# Mutating a nanobody against a bacterial ABM domain-containing protein

The target was a bacterial ABM domain-containing protein: MTTLFVRHEVSDYTSWRKIYDAFHQVQKANGVTAEAVYRATDNPNDITVTHEFATLEAAQAFSKLEELKAAMSKGGVLGTPTVWFANKT

Starting nanobody (both chains numbered sequentially): QWQLVESGGGLVQAGGSLRLSCTASGFPIPPEVMGWYRQTAGNEREWVAWINSLGLSFYADSVKGRFTISRDNAKNTVYLQMNSLKPEDTAVYYCAALAEDVELGKVKRYWGQGTPVTVSS

All structures and binding outcomes here were computed, with no affinity measurements behind them.

## Step 1: F58H and L98V

Together, F58H in the nanobody's CDR2 and L98V in its CDR3 were predicted to destabilize the complex severely. F58 had rested against target I19, A71 and K74, and L98 against target Q25, V26 and A29. The variant could not be placed reliably on the target. A more polar ring and a shorter aliphatic side chain may each have cost hydrophobic packing, but their effects could not be separated. The starting design remained the current lead.

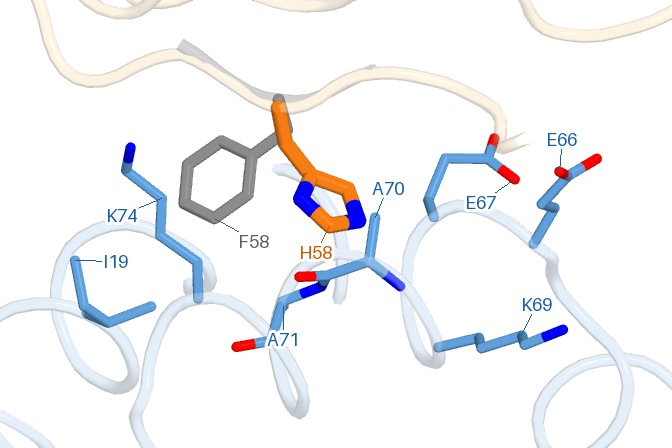
F58H overlaid on the earlier pose near target I19, A71 and K74, with the old side chain gray, the new one orange and target residues blue. In every panel, a dashed line is a polar contact in that particular model; the text goes by what most predictions agree on, which may be fewer bonds.

## Step 2: L98Y

With L98Y alone, predicted binding was much weaker. The tyrosine still met target Q25, V26 and A29, but hydrogen bonds disappeared elsewhere: from the backbone of binder D61 to target E66, and from binder R109 to target N30. The larger ring probably fitted only by shifting the nanobody on the target's helices.

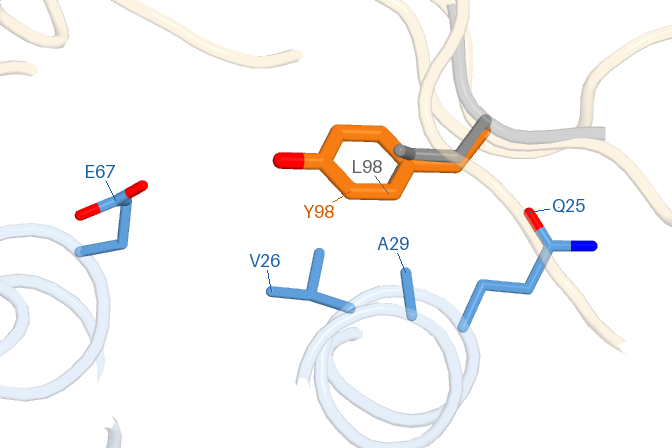
L98Y beside target Q25, V26, A29 and E67.

## Step 3: F58D

F58D was predicted to impair binding greatly. No dependable binding arrangement emerged, so the aspartate's contacts were unknown. Removing the phenyl ring from target I19, A71 and K74 presumably left a gap and put a charge where shedding water would be costly, even with a lysine nearby.

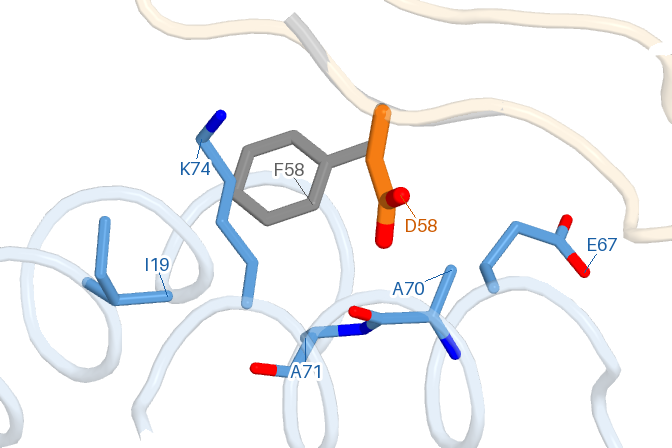
F58D superimposed on the earlier pose, among target I19, A70, A71 and K74.

## Step 4: Y59L and V107I

The pairing of Y59L in CDR2 with V107I in CDR3 was predicted to stabilize the complex, and both mutations entered the current lead. Binder position 59 only grazed target A70, whether tyrosine or leucine. I107 lay against target Q25, K28 and A29, as the valine had. Its extra carbon may have covered the alanine and the aliphatic stems of its neighbors more fully, but the contact partners were unchanged, and neither mutation could be credited alone.

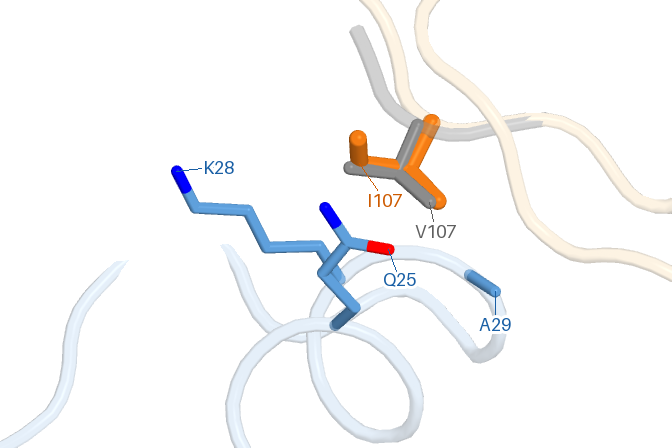
V107I with target Q25, K28 and A29.

## Step 5: W50F and L98H

Predicted binding became far weaker when W50F in CDR2 was combined with L98H. F50 retained the tryptophan's contacts with target V26 and E67, while H98 kept target V26 and A29 but lost Q25. Binder L56 also parted from target K18, and binder F58 from target A70, contacts that the current lead had made. The smaller ring at 50, the polar ring at 98, or both may have loosened the wider fit.

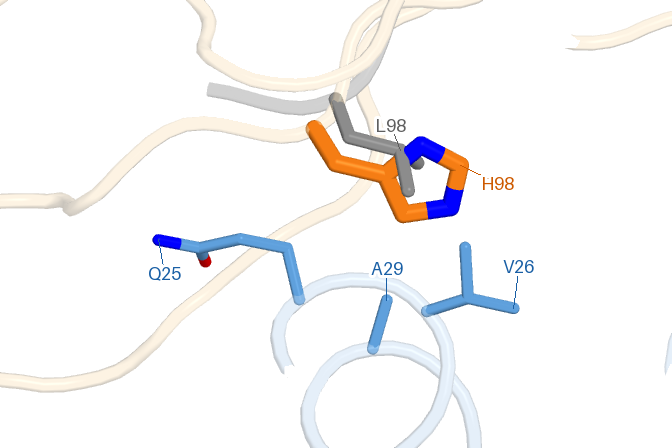
L98H next to target Q25, V26 and A29.

## Step 6: S57M

S57M, in CDR2, was predicted to impair binding and was not kept. Serine and methionine both made a backbone hydrogen bond to target K74, so the contacts did not explain the difference. A small polar residue may simply have suited this part of the loop better than a long, flexible one.

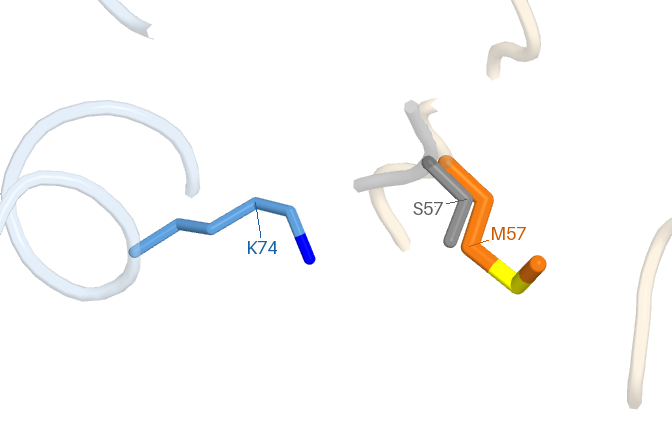
S57M alongside target K74.

## Step 7: W50H and L98W

Introducing W50H with L98W was predicted to destabilize the complex sharply. In the current lead, W50 and L98 both touched target V26, with W50 also reaching target E67 and L98 reaching target Q25 and A29. The variant's position on the target was too uncertain to read contacts from. Excess bulk at 98 would agree with the tyrosine result, although losing the broad indole surface at 50 could have mattered as much.

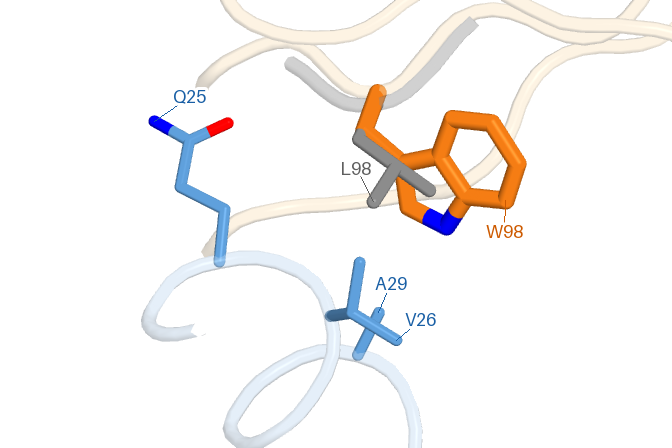
L98W laid over the earlier pose, near target Q25, V26 and A29.

## Step 8: R109Y

The CDR3 mutation R109Y made predicted binding much weaker. Arginine had formed a hydrogen bond with target N30, and with tyrosine there was no trustworthy model of the complex. Tyrosine can also donate a hydrogen bond, but its rigid ring probably could not put a donor where the flexible arginine had.

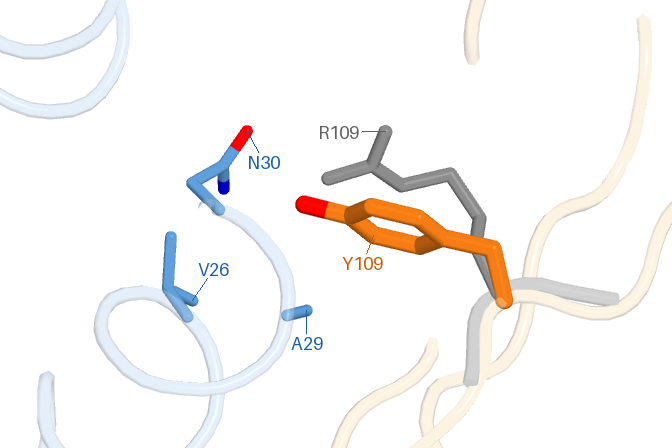
R109Y overlaid on the earlier pose, with target V26, A29 and N30.

## Step 9: E32L

E32L, in CDR1, was predicted to impair binding severely. The glutamate had leaned against target Q25, whereas the leucine variant found no well-defined placement. That packing contact hardly explained so large an effect. The carboxylate may have suited a polar, partly solvated setting or supported the loop's conformation.

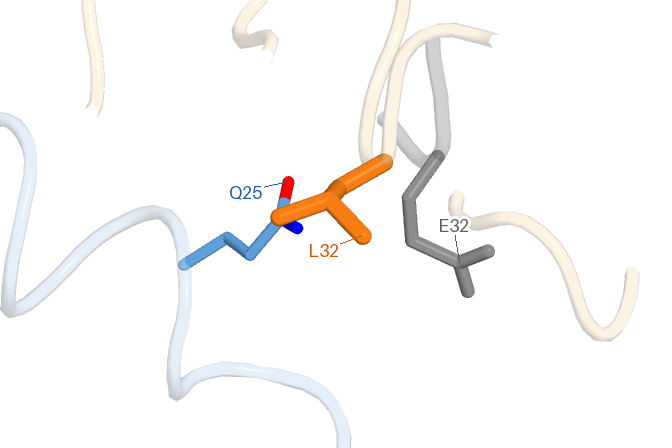
E32L superimposed on the earlier pose beside target Q25.

## Step 10: I107W

Predicted binding was far weaker with I107W. Isoleucine had fitted against target Q25, K28 and A29, on neighboring turns of a helix, and no reliable contacts could be assigned to the tryptophan. An indole was probably too large for the space between that helix and CDR3.

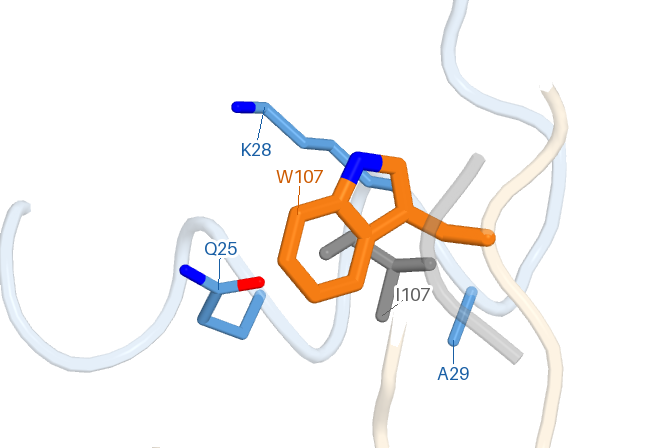
I107W near target Q25, K28 and A29.

## Step 11: R109N

R109N was predicted to destabilize the complex to a large degree. The arginine that had hydrogen-bonded to target N30 was gone, and the nanobody's orientation became uncertain. Asparagine is polar but much shorter. Taken with R109Y, this suggested that the position needed arginine's reach, its positive charge or both.

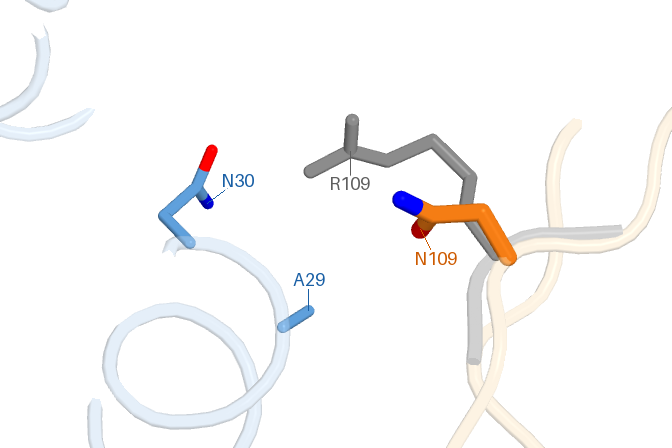
R109N laid over the earlier pose, next to target A29 and N30.

## Step 12: V33N

With V33N in CDR1, predicted binding was weaker. In the current lead the valine only brushed target Q25 and V26, and asparagine gained a hydrogen bond to Q25. However, binder W50 lost its packing against target V26, and binder L56 lost target K18. The new bond apparently did not repay the lost packing and the cost of desolvating an amide, and valine stayed.

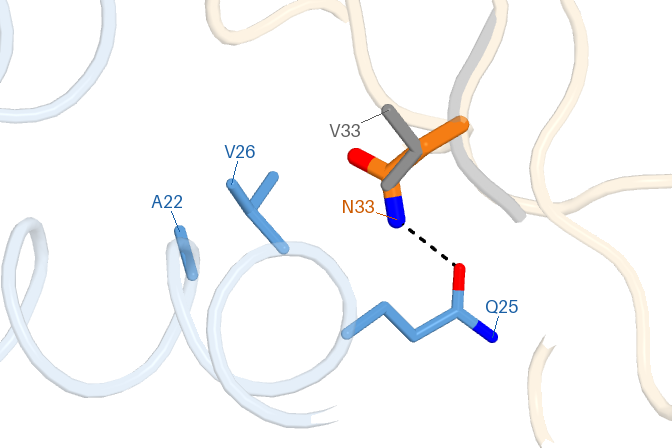
V33N with target A22, Q25 and V26.

## Step 13: L56I

L56I, in CDR2, was predicted to improve binding and joined Y59L and V107I in the current lead. Leucine had contacted target K18 and I19; isoleucine kept K18 and exchanged I19 for A22, about a turn along the helix. Binder F58 also picked up target F23. Since the two isomers have the same size, moving the branch closer to the backbone probably let CDR2 seat more snugly.

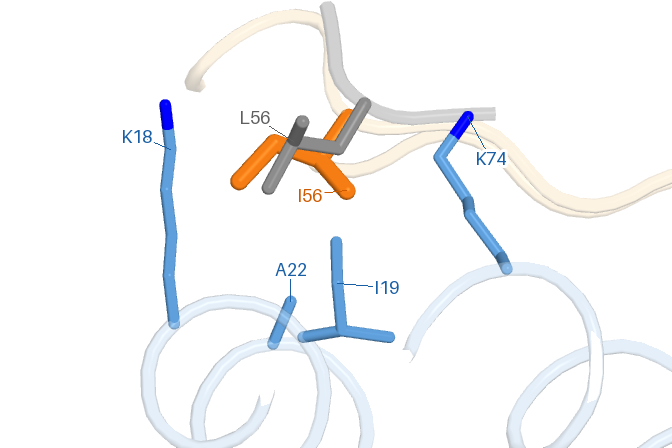
L56I among target K18, I19, A22 and K74.

## Step 14: I107P

I107P was predicted to destabilize the complex. Proline preserved the contacts with target Q25, K28 and A29, and binder V33 even gained packing against target Q25, so the contacts offered no clear cause. Proline may have constrained the CDR3 backbone awkwardly or filled the site less well than isoleucine.

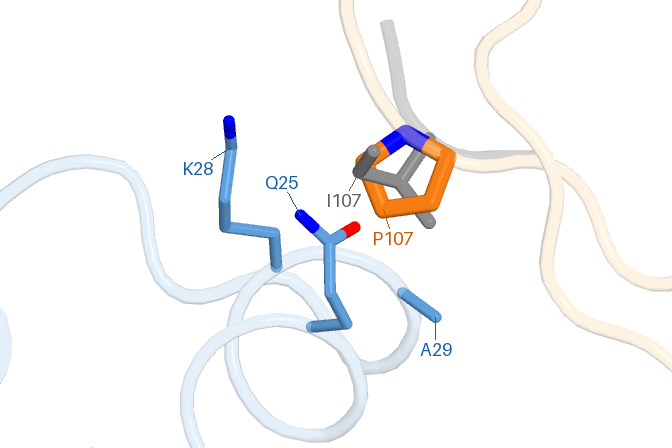
I107P beside target Q25, K28 and A29.

## Step 15: L98E and I107L

The combination of L98E and I107L was predicted to impair binding greatly. L107 touched target Q25, K28 and A29 just as isoleucine had, but E98 retained only target A29, giving up Q25 and V26. Binder R109 lost its hydrogen bond to target N30, although binder V33 gained contact with target Q25. A carboxylate facing the nonpolar V26 and A29 patch was the likelier cause, but I107L was never tested alone.

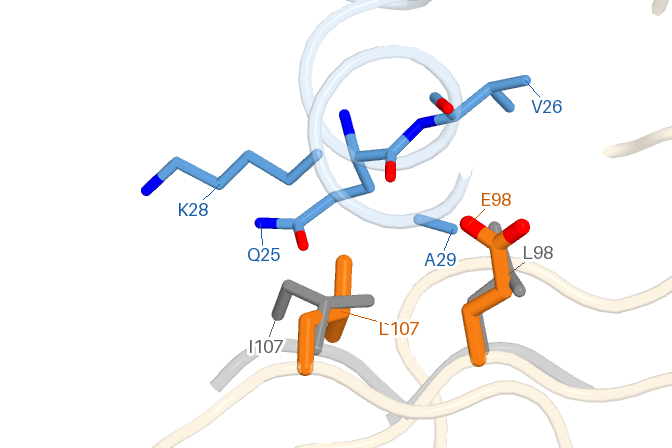
L98E and I107L with target Q25, V26, K28 and A29.

## Step 16: F58I

Predicted binding was stronger with F58I, which was carried into the current lead. Both side chains contacted target F23, A70, A71 and K74, but isoleucine traded target I19 for E67. Binder V33 and W50 now also reached target F23, suggesting that the more compact hydrophobic residue let the nanobody close around that ring. This seemed to outweigh any repulsion from binder E46 coming near the similarly charged target E66. Given the aspartate result, smaller size probably helped only if the side chain stayed nonpolar.

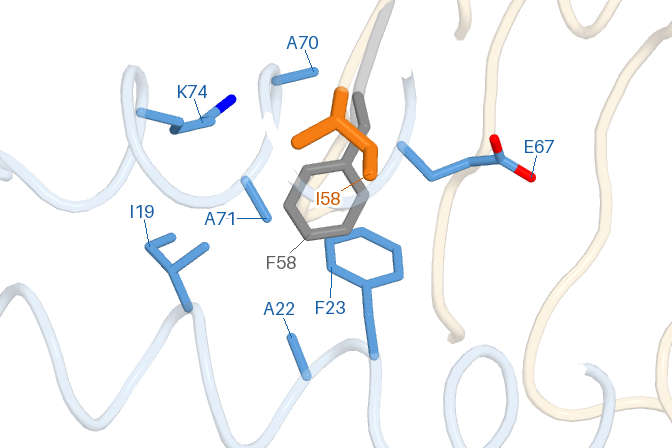
F58I among target I19, F23, E67, A70, A71 and K74.

## Step 17: I58F and L59E

The reversion I58F, made together with L59E, was predicted to destabilize the complex. Phenylalanine contacted target I19 and A22 in place of F23 and E67, while position 59 still only skimmed target A70. Binder V33 and I56 also lost target F23, and binder E46 moved away from target E66. Reduced packing around F23 was a plausible cause, consistent with the previous step, though the new charge at 59 could have contributed.

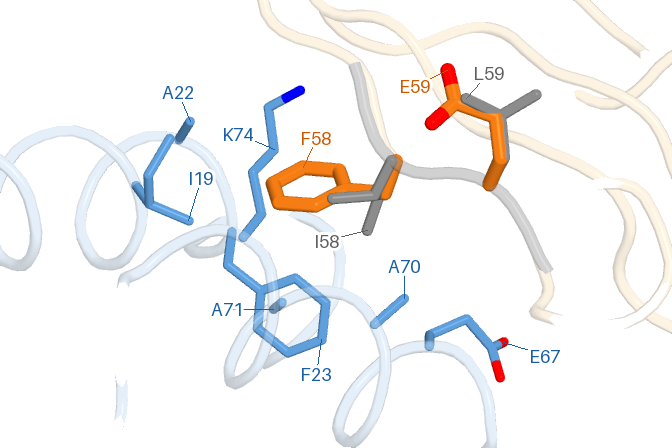
I58F and L59E near target I19, A22, F23, E67 and A70.

## Step 18: V102Y

V102Y, in CDR3, left predicted binding essentially unchanged. Neither valine nor tyrosine made a persistent contact with the target, which probably explained why the added bulk was tolerated. The current lead kept its valine.

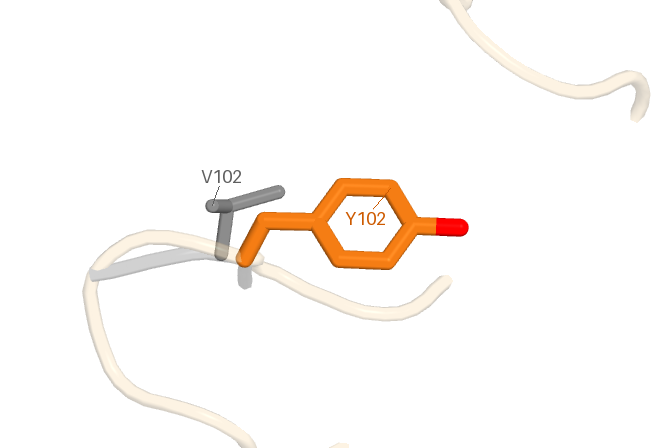
V102Y, with no target residue close enough to be drawn.

## The final design and what the predictions favored

The best design overall came from step 16 and carried L56I, F58I, Y59L and V107I. Its predicted binding was much stronger than that of the starting nanobody, and its interface was modelled with confidence.

Final sequence: QWQLVESGGGLVQAGGSLRLSCTASGFPIPPEVMGWYRQTAGNEREWVAWINSLGISILADSVKGRFTISRDNAKNTVYLQMNSLKPEDTAVYYCAALAEDVELGKIKRYWGQGTPVTVSS

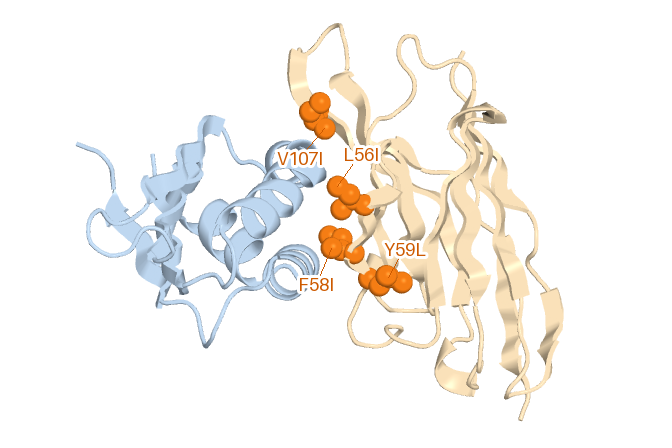
The whole final complex, with the target pale blue, the binder pale orange and the side chains that differ from the start as orange spheres.

The predictions favored medium-sized, branched hydrophobic side chains against this target's helices. In CDR2, isoleucine was preferred at 56, against target K18, A22 and F23, and at 58, between target F23 and the E67 to K74 stretch. Binder V33 and W50 completed the cluster around F23. In CDR3, L98 and I107 covered the target patch formed by Q25, V26, K28 and A29, although the gain with I107 was never separated from Y59L.

The favored design also kept a polar surround: binder R109 hydrogen-bonded to target N30, binder E32 lay against target Q25, and binder S57 made its backbone bond to target K74. In the nanobody framework, Y37, W47 and D61 engaged the target around E66, E67 and A70, but their preferences went untested.

The predictions disfavored large aromatics at binder positions 98 and 107, proline at 107, methionine at 57, leucine at 32 and either replacement of R109. Variants with polar or charged residues at 33, 58 or 98, or smaller rings at 50, also fared worse, though several carried a second mutation. Overall, they favored keeping the polar contacts intact while making small adjustments to the shape of the hydrophobic ones.